# A 70-residue minibinder against a DUF6265 domain protein

The target is a DUF6265 domain-containing protein from a Flavobacteriales bacterium.

Target sequence: MWHRWHLAFVISIACSSTDRSGRDPAADHRPTGTPVNVTDLFGQWVDHQDNGRTQVHEHWSRSADGTPSGLGFVLSGQDTIHIEHIALLTVRDTLHYAVSIGRHGGQATLFKLVHDRDSLVFTNPTHDMPQRIVYVPQGPEAWHVIVSGTQQGHRAEDHYHFERVRQEDQTP

Starting binder: MKLKKVKDFGDIKSEKEFEEKLKILKKYFPNFRLEKLNGKSIPYKIYLDNGDVIKFYRFKIALVPVYIKK

Every structure and every binding outcome below is computed, judged by how favorable a model finds the interface, and nothing has been measured.

## E15N

The first mutant carries a single mutation, E15N, in the binder's first helix. In the starting design, Glu15 lies against the target's Gln152.

The modelled interface holds steady, and the starting design remains the current lead. Asn15 makes only slight contact with Gln152. The shorter side chain probably reaches less far, but the lost packing seems to matter little here.

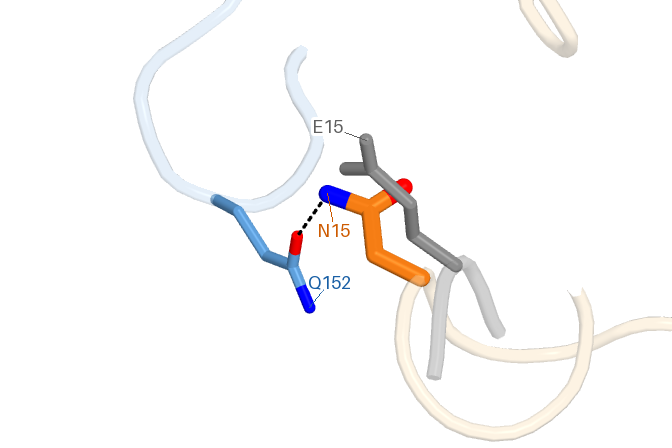
Close-up of E15N beside the target's Gln152, with the old side chain in gray, the new one in orange and the target's residues in blue. Dashes in these pictures mark polar contacts in a single prediction; the text goes by what most predictions agree on, which may be fewer bonds.

## R58L

R58L changes a residue in the binder's third strand. Arg58 packs on the target's Met129 and Asp158, while its backbone hydrogen-bonds to Tyr160.

This mutant outperforms the starting design in silico and becomes the current lead. Leu58 packs on Met129, Pro130, Val147, Ala156 and Asp158, and its backbone now bonds to both Asp158 and Tyr160. Nearby, the binder's Lys60 gains packing on Val99. A likely reason is that a greasy side chain suits the hydrophobic residues in this patch better than a charged one.

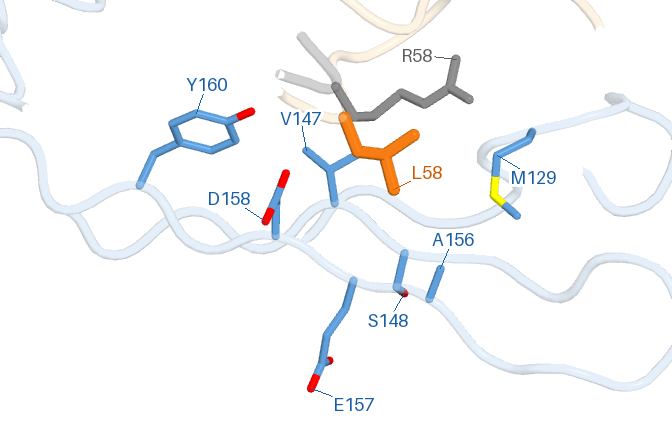
Close-up of R58L with the target's Met129, Val147, Ser148, Ala156, Glu157, Asp158 and Tyr160.

## S41D, L58N and V64I

Three mutations arrive together. In the current lead, Ser41, in a loop, has no lasting contact with the target. Leu58 holds the packing and backbone bonds just described, and Val64, in the fourth strand, rests on the target's Ile81 and His82.

The modelled interface deteriorates severely, so the lead stays as it is. The model does not settle on a trustworthy placement for this mutant, which leaves no new contacts to read. Asn58 puts a polar group where a greasy one sat, a plausible contributor, but the three effects cannot be separated.

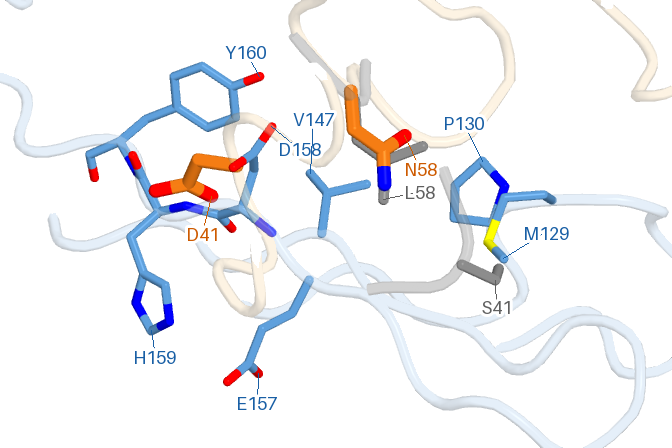
Close-up of S41D and L58N, laid onto the earlier design's pose, with the target's Met129, Pro130, Val147, Glu157, Asp158, His159 and Tyr160.

## K7W, I42R and I68Y

The next mutant combines K7W and I42R, both in loops, with I68Y in the fourth strand. Lys7 only grazes the target's Thr80 and Ile81, Ile42 has no lasting contact, and Ile68 lightly touches Asp50 and Arg53.

Predicted affinity is higher, and all three mutations are carried forward in a new current lead. Arg42 hydrogen-bonds to Gln49 and packs on Asp158. Tyr68 hydrogen-bonds to Asp50 and Thr54 and packs on Asp50 and Arg53. Trp7 finds no steady partner, and Leu58 loses its packing on Asp158. The gain may come from polar groups meeting polar and acidic partners, though no single mutation can claim it.

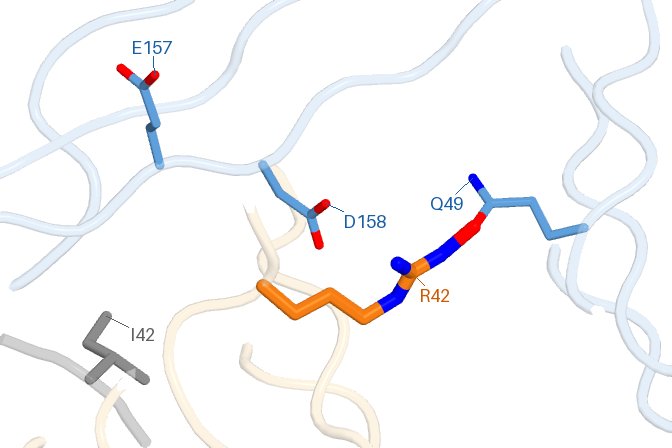
Close-up of I42R with the target's Gln49, Glu157 and Asp158.

## F59Y

F59Y adds one hydroxyl group to a loop residue. Phe59 packs on the target's Val56, Val74, His82, Glu84 and Tyr160.

The mutant is a far poorer predicted binder, and Phe59 stays. Tyr59 keeps most of that packing and gains a hydrogen bond to Glu58, but loses Val74. Elsewhere, Ile61 picks up Phe111, while Arg42 loses its packing on Asp158 and Leu58 its packing on Glu157. The added polar group may be costly in a partly greasy setting, and the new hydrogen bond evidently does not make up for it.

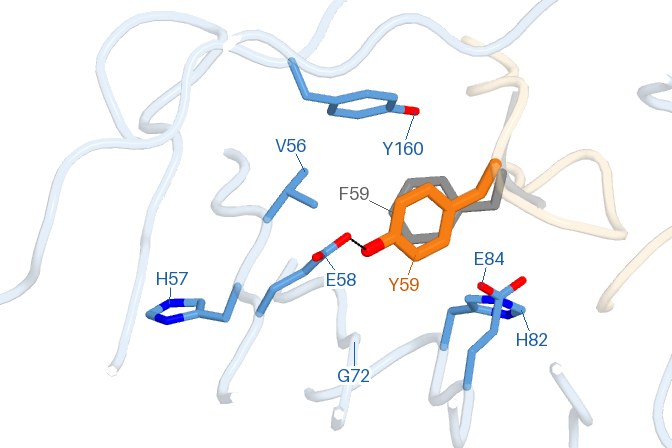
Close-up of F59Y with the target's Val56, His57, Glu58, Gly72, His82, Glu84 and Tyr160.

## D11E

D11E lengthens an acidic side chain in a binder loop. Asp11 both hydrogen-bonds to and packs on the target's His82.

Predicted binding is essentially unchanged, so the current lead keeps Asp11. Glu11 makes the same two contacts with His82. Both residues carry the same charge, which probably explains why the swap is tolerated.

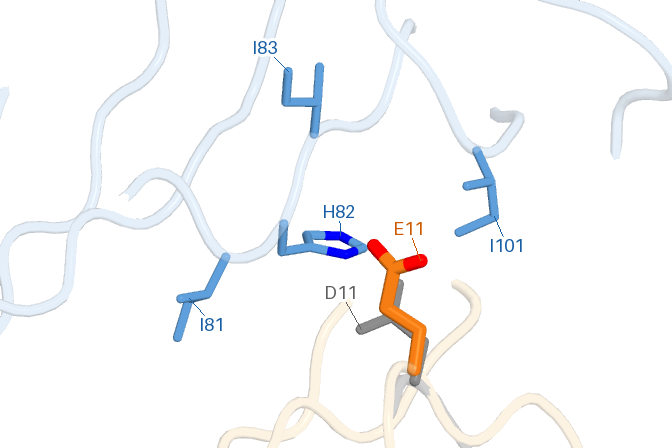
Close-up of D11E with the target's Ile81, His82, Ile83 and Ile101.

## L58F, K60M and I61Q

This mutant changes three nearby residues. Leu58 packs on Met129, Pro130, Val147, Ser148 and Glu157, with backbone bonds to Asp158 and Tyr160. Lys60 forms a salt bridge with Glu58, packs on Glu84, Tyr97, Val99 and Ile133, and bonds to Glu84 through its backbone. Ile61 also has a backbone bond to Glu84, and packs on Val99, Ser100, Ile101, Thr109 and His127.

It underperforms the current lead in silico by a wide margin and is dropped. Phe58 keeps both backbone bonds and most of the packing. Met60 packs on Val147 but loses the salt bridge and its packing on Glu84. Gln61 gains a hydrogen bond to Thr109 but packs only on Val99 and Ile101. Losing the positive charge opposite Glu58 is a likely part of the cost, although the mutations are not tested apart.

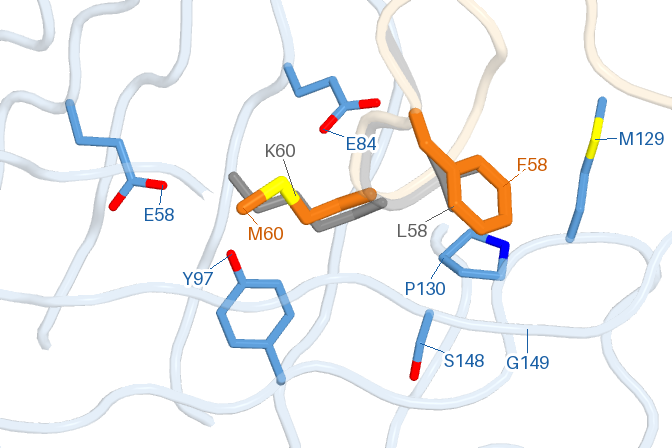
Close-up of L58F and K60M with the target's Glu58, Glu84, Tyr97, Met129, Pro130, Ser148 and Gly149.

## P43A

P43A trims a loop residue. Pro43 packs on the target's Ala156.

Predicted affinity is lower, and the current lead keeps its proline. Ala43 gains a backbone hydrogen bond to Asp158 but no longer packs on Ala156, and Leu58 loses its packing on Glu157. The smaller side chain probably covers less of the target, a loss the new bond does not appear to offset.

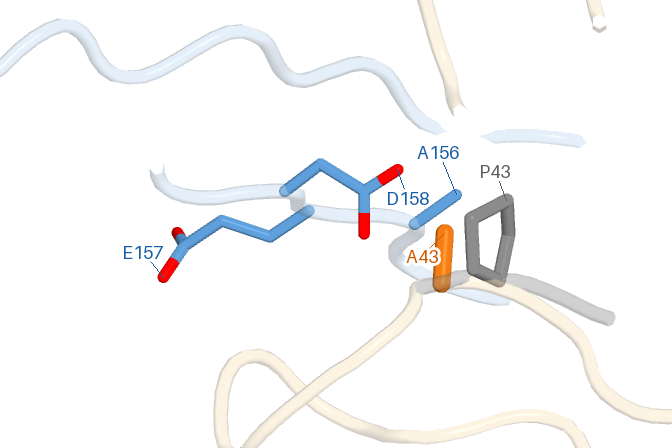
Close-up of P43A with the target's Ala156, Glu157 and Asp158.

## S14P, F56Y and Y68D

Here S14P sits in a loop, F56Y in the third strand and Y68D in the fourth. Ser14 and Phe56 make only slight contact with Asp128 and Asp158, respectively. Tyr68 does more, with hydrogen bonds to Asp50 and Thr54 and packing on Asp50 and Arg53.

The modelled interface deteriorates drastically, and none of the three is kept. Again the model offers no reliable placement, so the mutant's contacts remain unknown. Asp68 would bring a negative charge towards the target's Asp50, which may contribute, but the blame cannot be assigned.

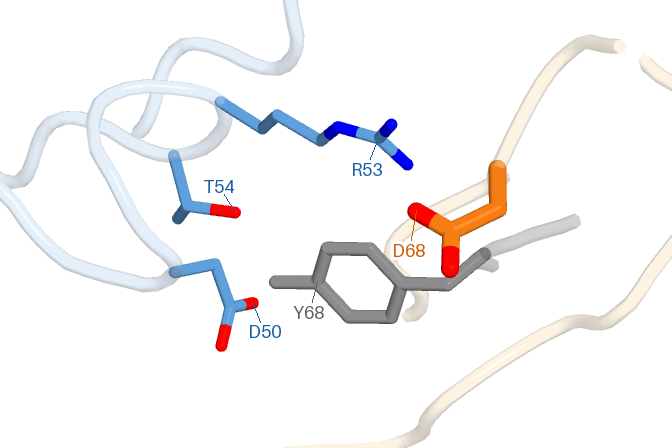
Close-up of Y68D with the target's Asp50, Arg53 and Thr54.

## E15D

E15D returns to the first helix. In the current lead, Glu15 packs on Gln151 and Gln152 and has a backbone bond to Asp128, although its negative charge also lies close to that aspartate.

The mutant is a poorer predicted binder, so Glu15 stays. Asp15 hydrogen-bonds to both glutamines, but the packing and the backbone bond are gone. The shorter side chain may simply cover less surface, yet the contacts alone do not clearly explain a loss.

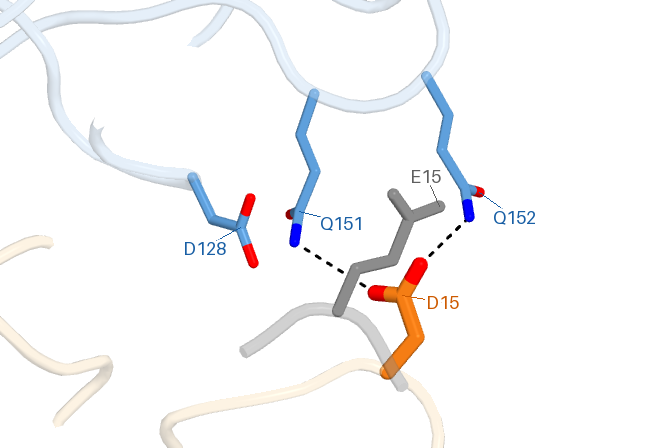
Close-up of E15D with the target's Asp128, Gln151 and Gln152.

## L37I

L37I exchanges one greasy loop residue for another of equal size. Leu37 has no lasting contact with the target.

The modelled interface improves, and Ile37 enters the current lead. Its backbone now hydrogen-bonds to the target's His154, and Leu58 regains packing on Asp158. Because the new bond comes from the backbone, the side chain's influence is probably indirect.

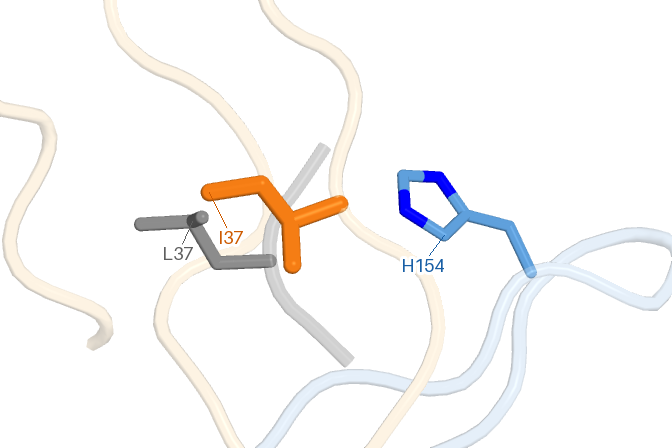
Close-up of L37I with the target's His154.

## F59L, A62G and Y68I

This mutant joins two loop mutations, F59L and A62G, to Y68I in the fourth strand. Phe59 packs on Val56, Val74, His82, Glu84 and Tyr160. Ala62 lightly touches His82, Glu84 and Ile101, and Tyr68 keeps its hydrogen bonds to Asp50 and Thr54.

Predicted binding is weaker, leaving the current lead in place. Leu59 packs only on His82 and Tyr160, Ile68 merely brushes Asp50 and Arg53, and Gly62 lightly touches Met129 and Pro130. Lys60 gains a salt bridge with Glu84 but loses its backbone bond there, while Ile61 loses packing on Ser100 and Thr109. The loss of aromatic surface at 59 and 68 is a reasonable suspect, with the individual shares unknown.

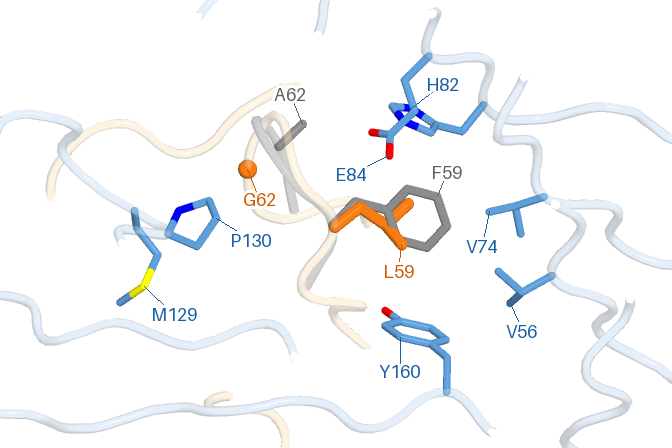
Close-up of F59L and A62G with the target's Val56, Val74, His82, Glu84, Met129, Pro130 and Tyr160.

## L58R

L58R puts the starting design's arginine back into the current lead. Leu58 packs on Met129, Val147, Ala156, Glu157 and Asp158, with backbone bonds to Asp158 and Tyr160.

In silico the mutant falls far behind, and Leu58 is retained. Arg58 packs only on Met129 and keeps only the backbone bond to Tyr160. Lys13 gains packing on Ile101, but Lys36, Ile37 and Asn38 all lose contacts with His154. As before, a charged side chain seems ill-suited to the greasy part of this patch.

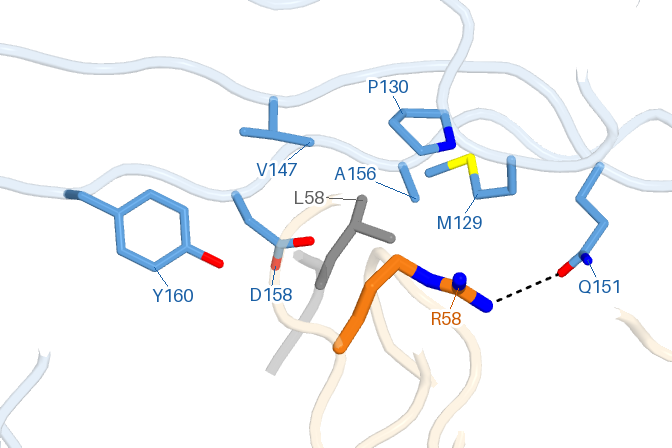
Close-up of L58R with the target's Met129, Pro130, Val147, Gln151, Ala156, Asp158 and Tyr160.

## K40W

K40W replaces a charged loop residue with a large aromatic one. Lys40 packs on the target's Glu157.

Predicted affinity is much lower, and Lys40 stays. Trp40 still packs on Glu157, but Ile37 loses its backbone bond to His154, and Asn38 loses both its packing there and its side-chain bond to the backbone of Arg155. Giving up a positive charge beside an acidic residue may be part of the reason.

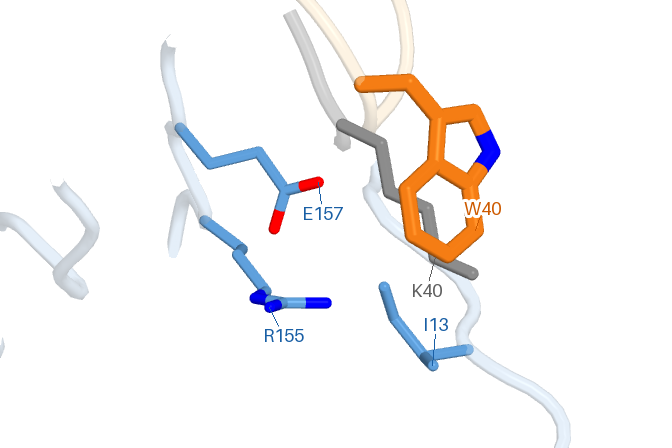
Close-up of K40W with the target's Ile13, Arg155 and Glu157.

## K55R

K55R keeps the positive charge in the third strand. Lys55 forms a salt bridge with the target's Asp50.

The modelled interface deteriorates sharply, and the current lead is unchanged. Arg55 makes the same salt bridge, so the direct contact does not explain the result. Other changes lie farther off: Ile37 loses its backbone bond to His154, Ser41 loses a backbone bond with Glu157, and Asn38 trades packing on His154 for a hydrogen bond.

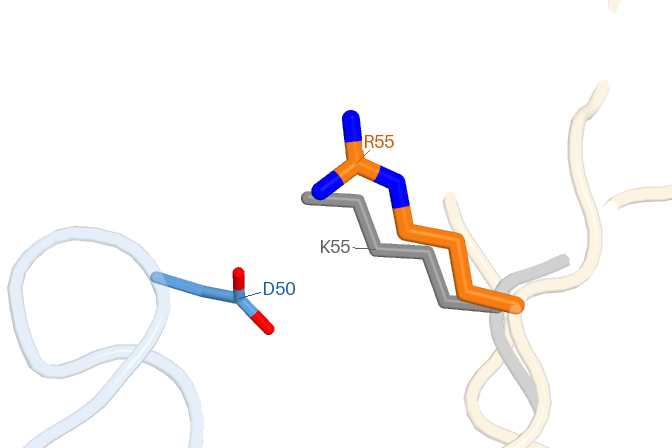
Close-up of K55R with the target's Asp50.

## The overall best design

The L37I mutant is the overall best, and its modelled interface is far better than the starting design's. It carries K7W, L37I, I42R, R58L and I68Y.

Final binder: MKLKKVWDFGDIKSEKEFEEKLKILKKYFPNFRLEKINGKSRPYKIYLDNGDVIKFYLFKIALVPVYYKK

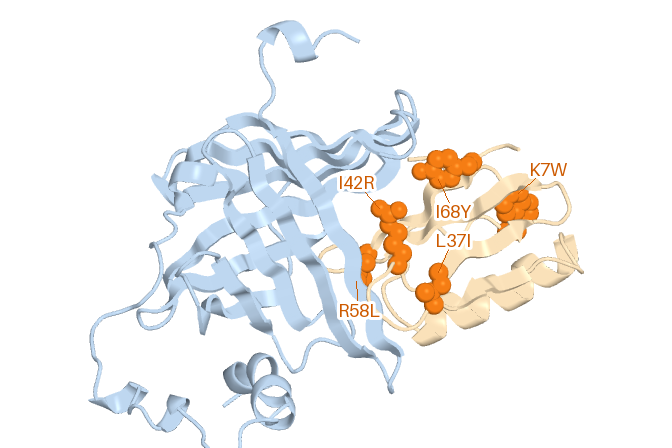
The whole final complex, with the target in pale blue, the binder in pale orange and the side chains that differ from the start as orange spheres.

## What this target wants from a binder

The predictions favor a greasy side chain at 58, facing Met129, Val147 and Ala156. Leucine outperforms arginine there in two different backgrounds, while asparagine and phenylalanine appear only in losing combinations. Position 59 favors phenylalanine: tyrosine alone is much worse, and leucine loses in company.

Positive charge suits several places. Lys60 pairs with Glu58, Lys40 lies by Glu157, and Arg42 reaches Gln49 and Asp158, though the roles of 42 and 60 are not isolated. At 55, lysine is preferred to arginine for reasons the contacts do not show.

Tyr68 offers both hydrogen bonds and packing near Asp50, but its value is also inferred from combinations. Ile37 and Pro43 are favored over leucine and alanine. An acid at 11 serves His82 at either length. At 15, glutamate is the safe choice: asparagine is neutral in the starting design, but aspartate is worse in a later lead.

What to avoid, on these predictions, is charge at 58, an added hydroxyl at 59 and, more tentatively, new acidic groups near Asp50 or Asp158.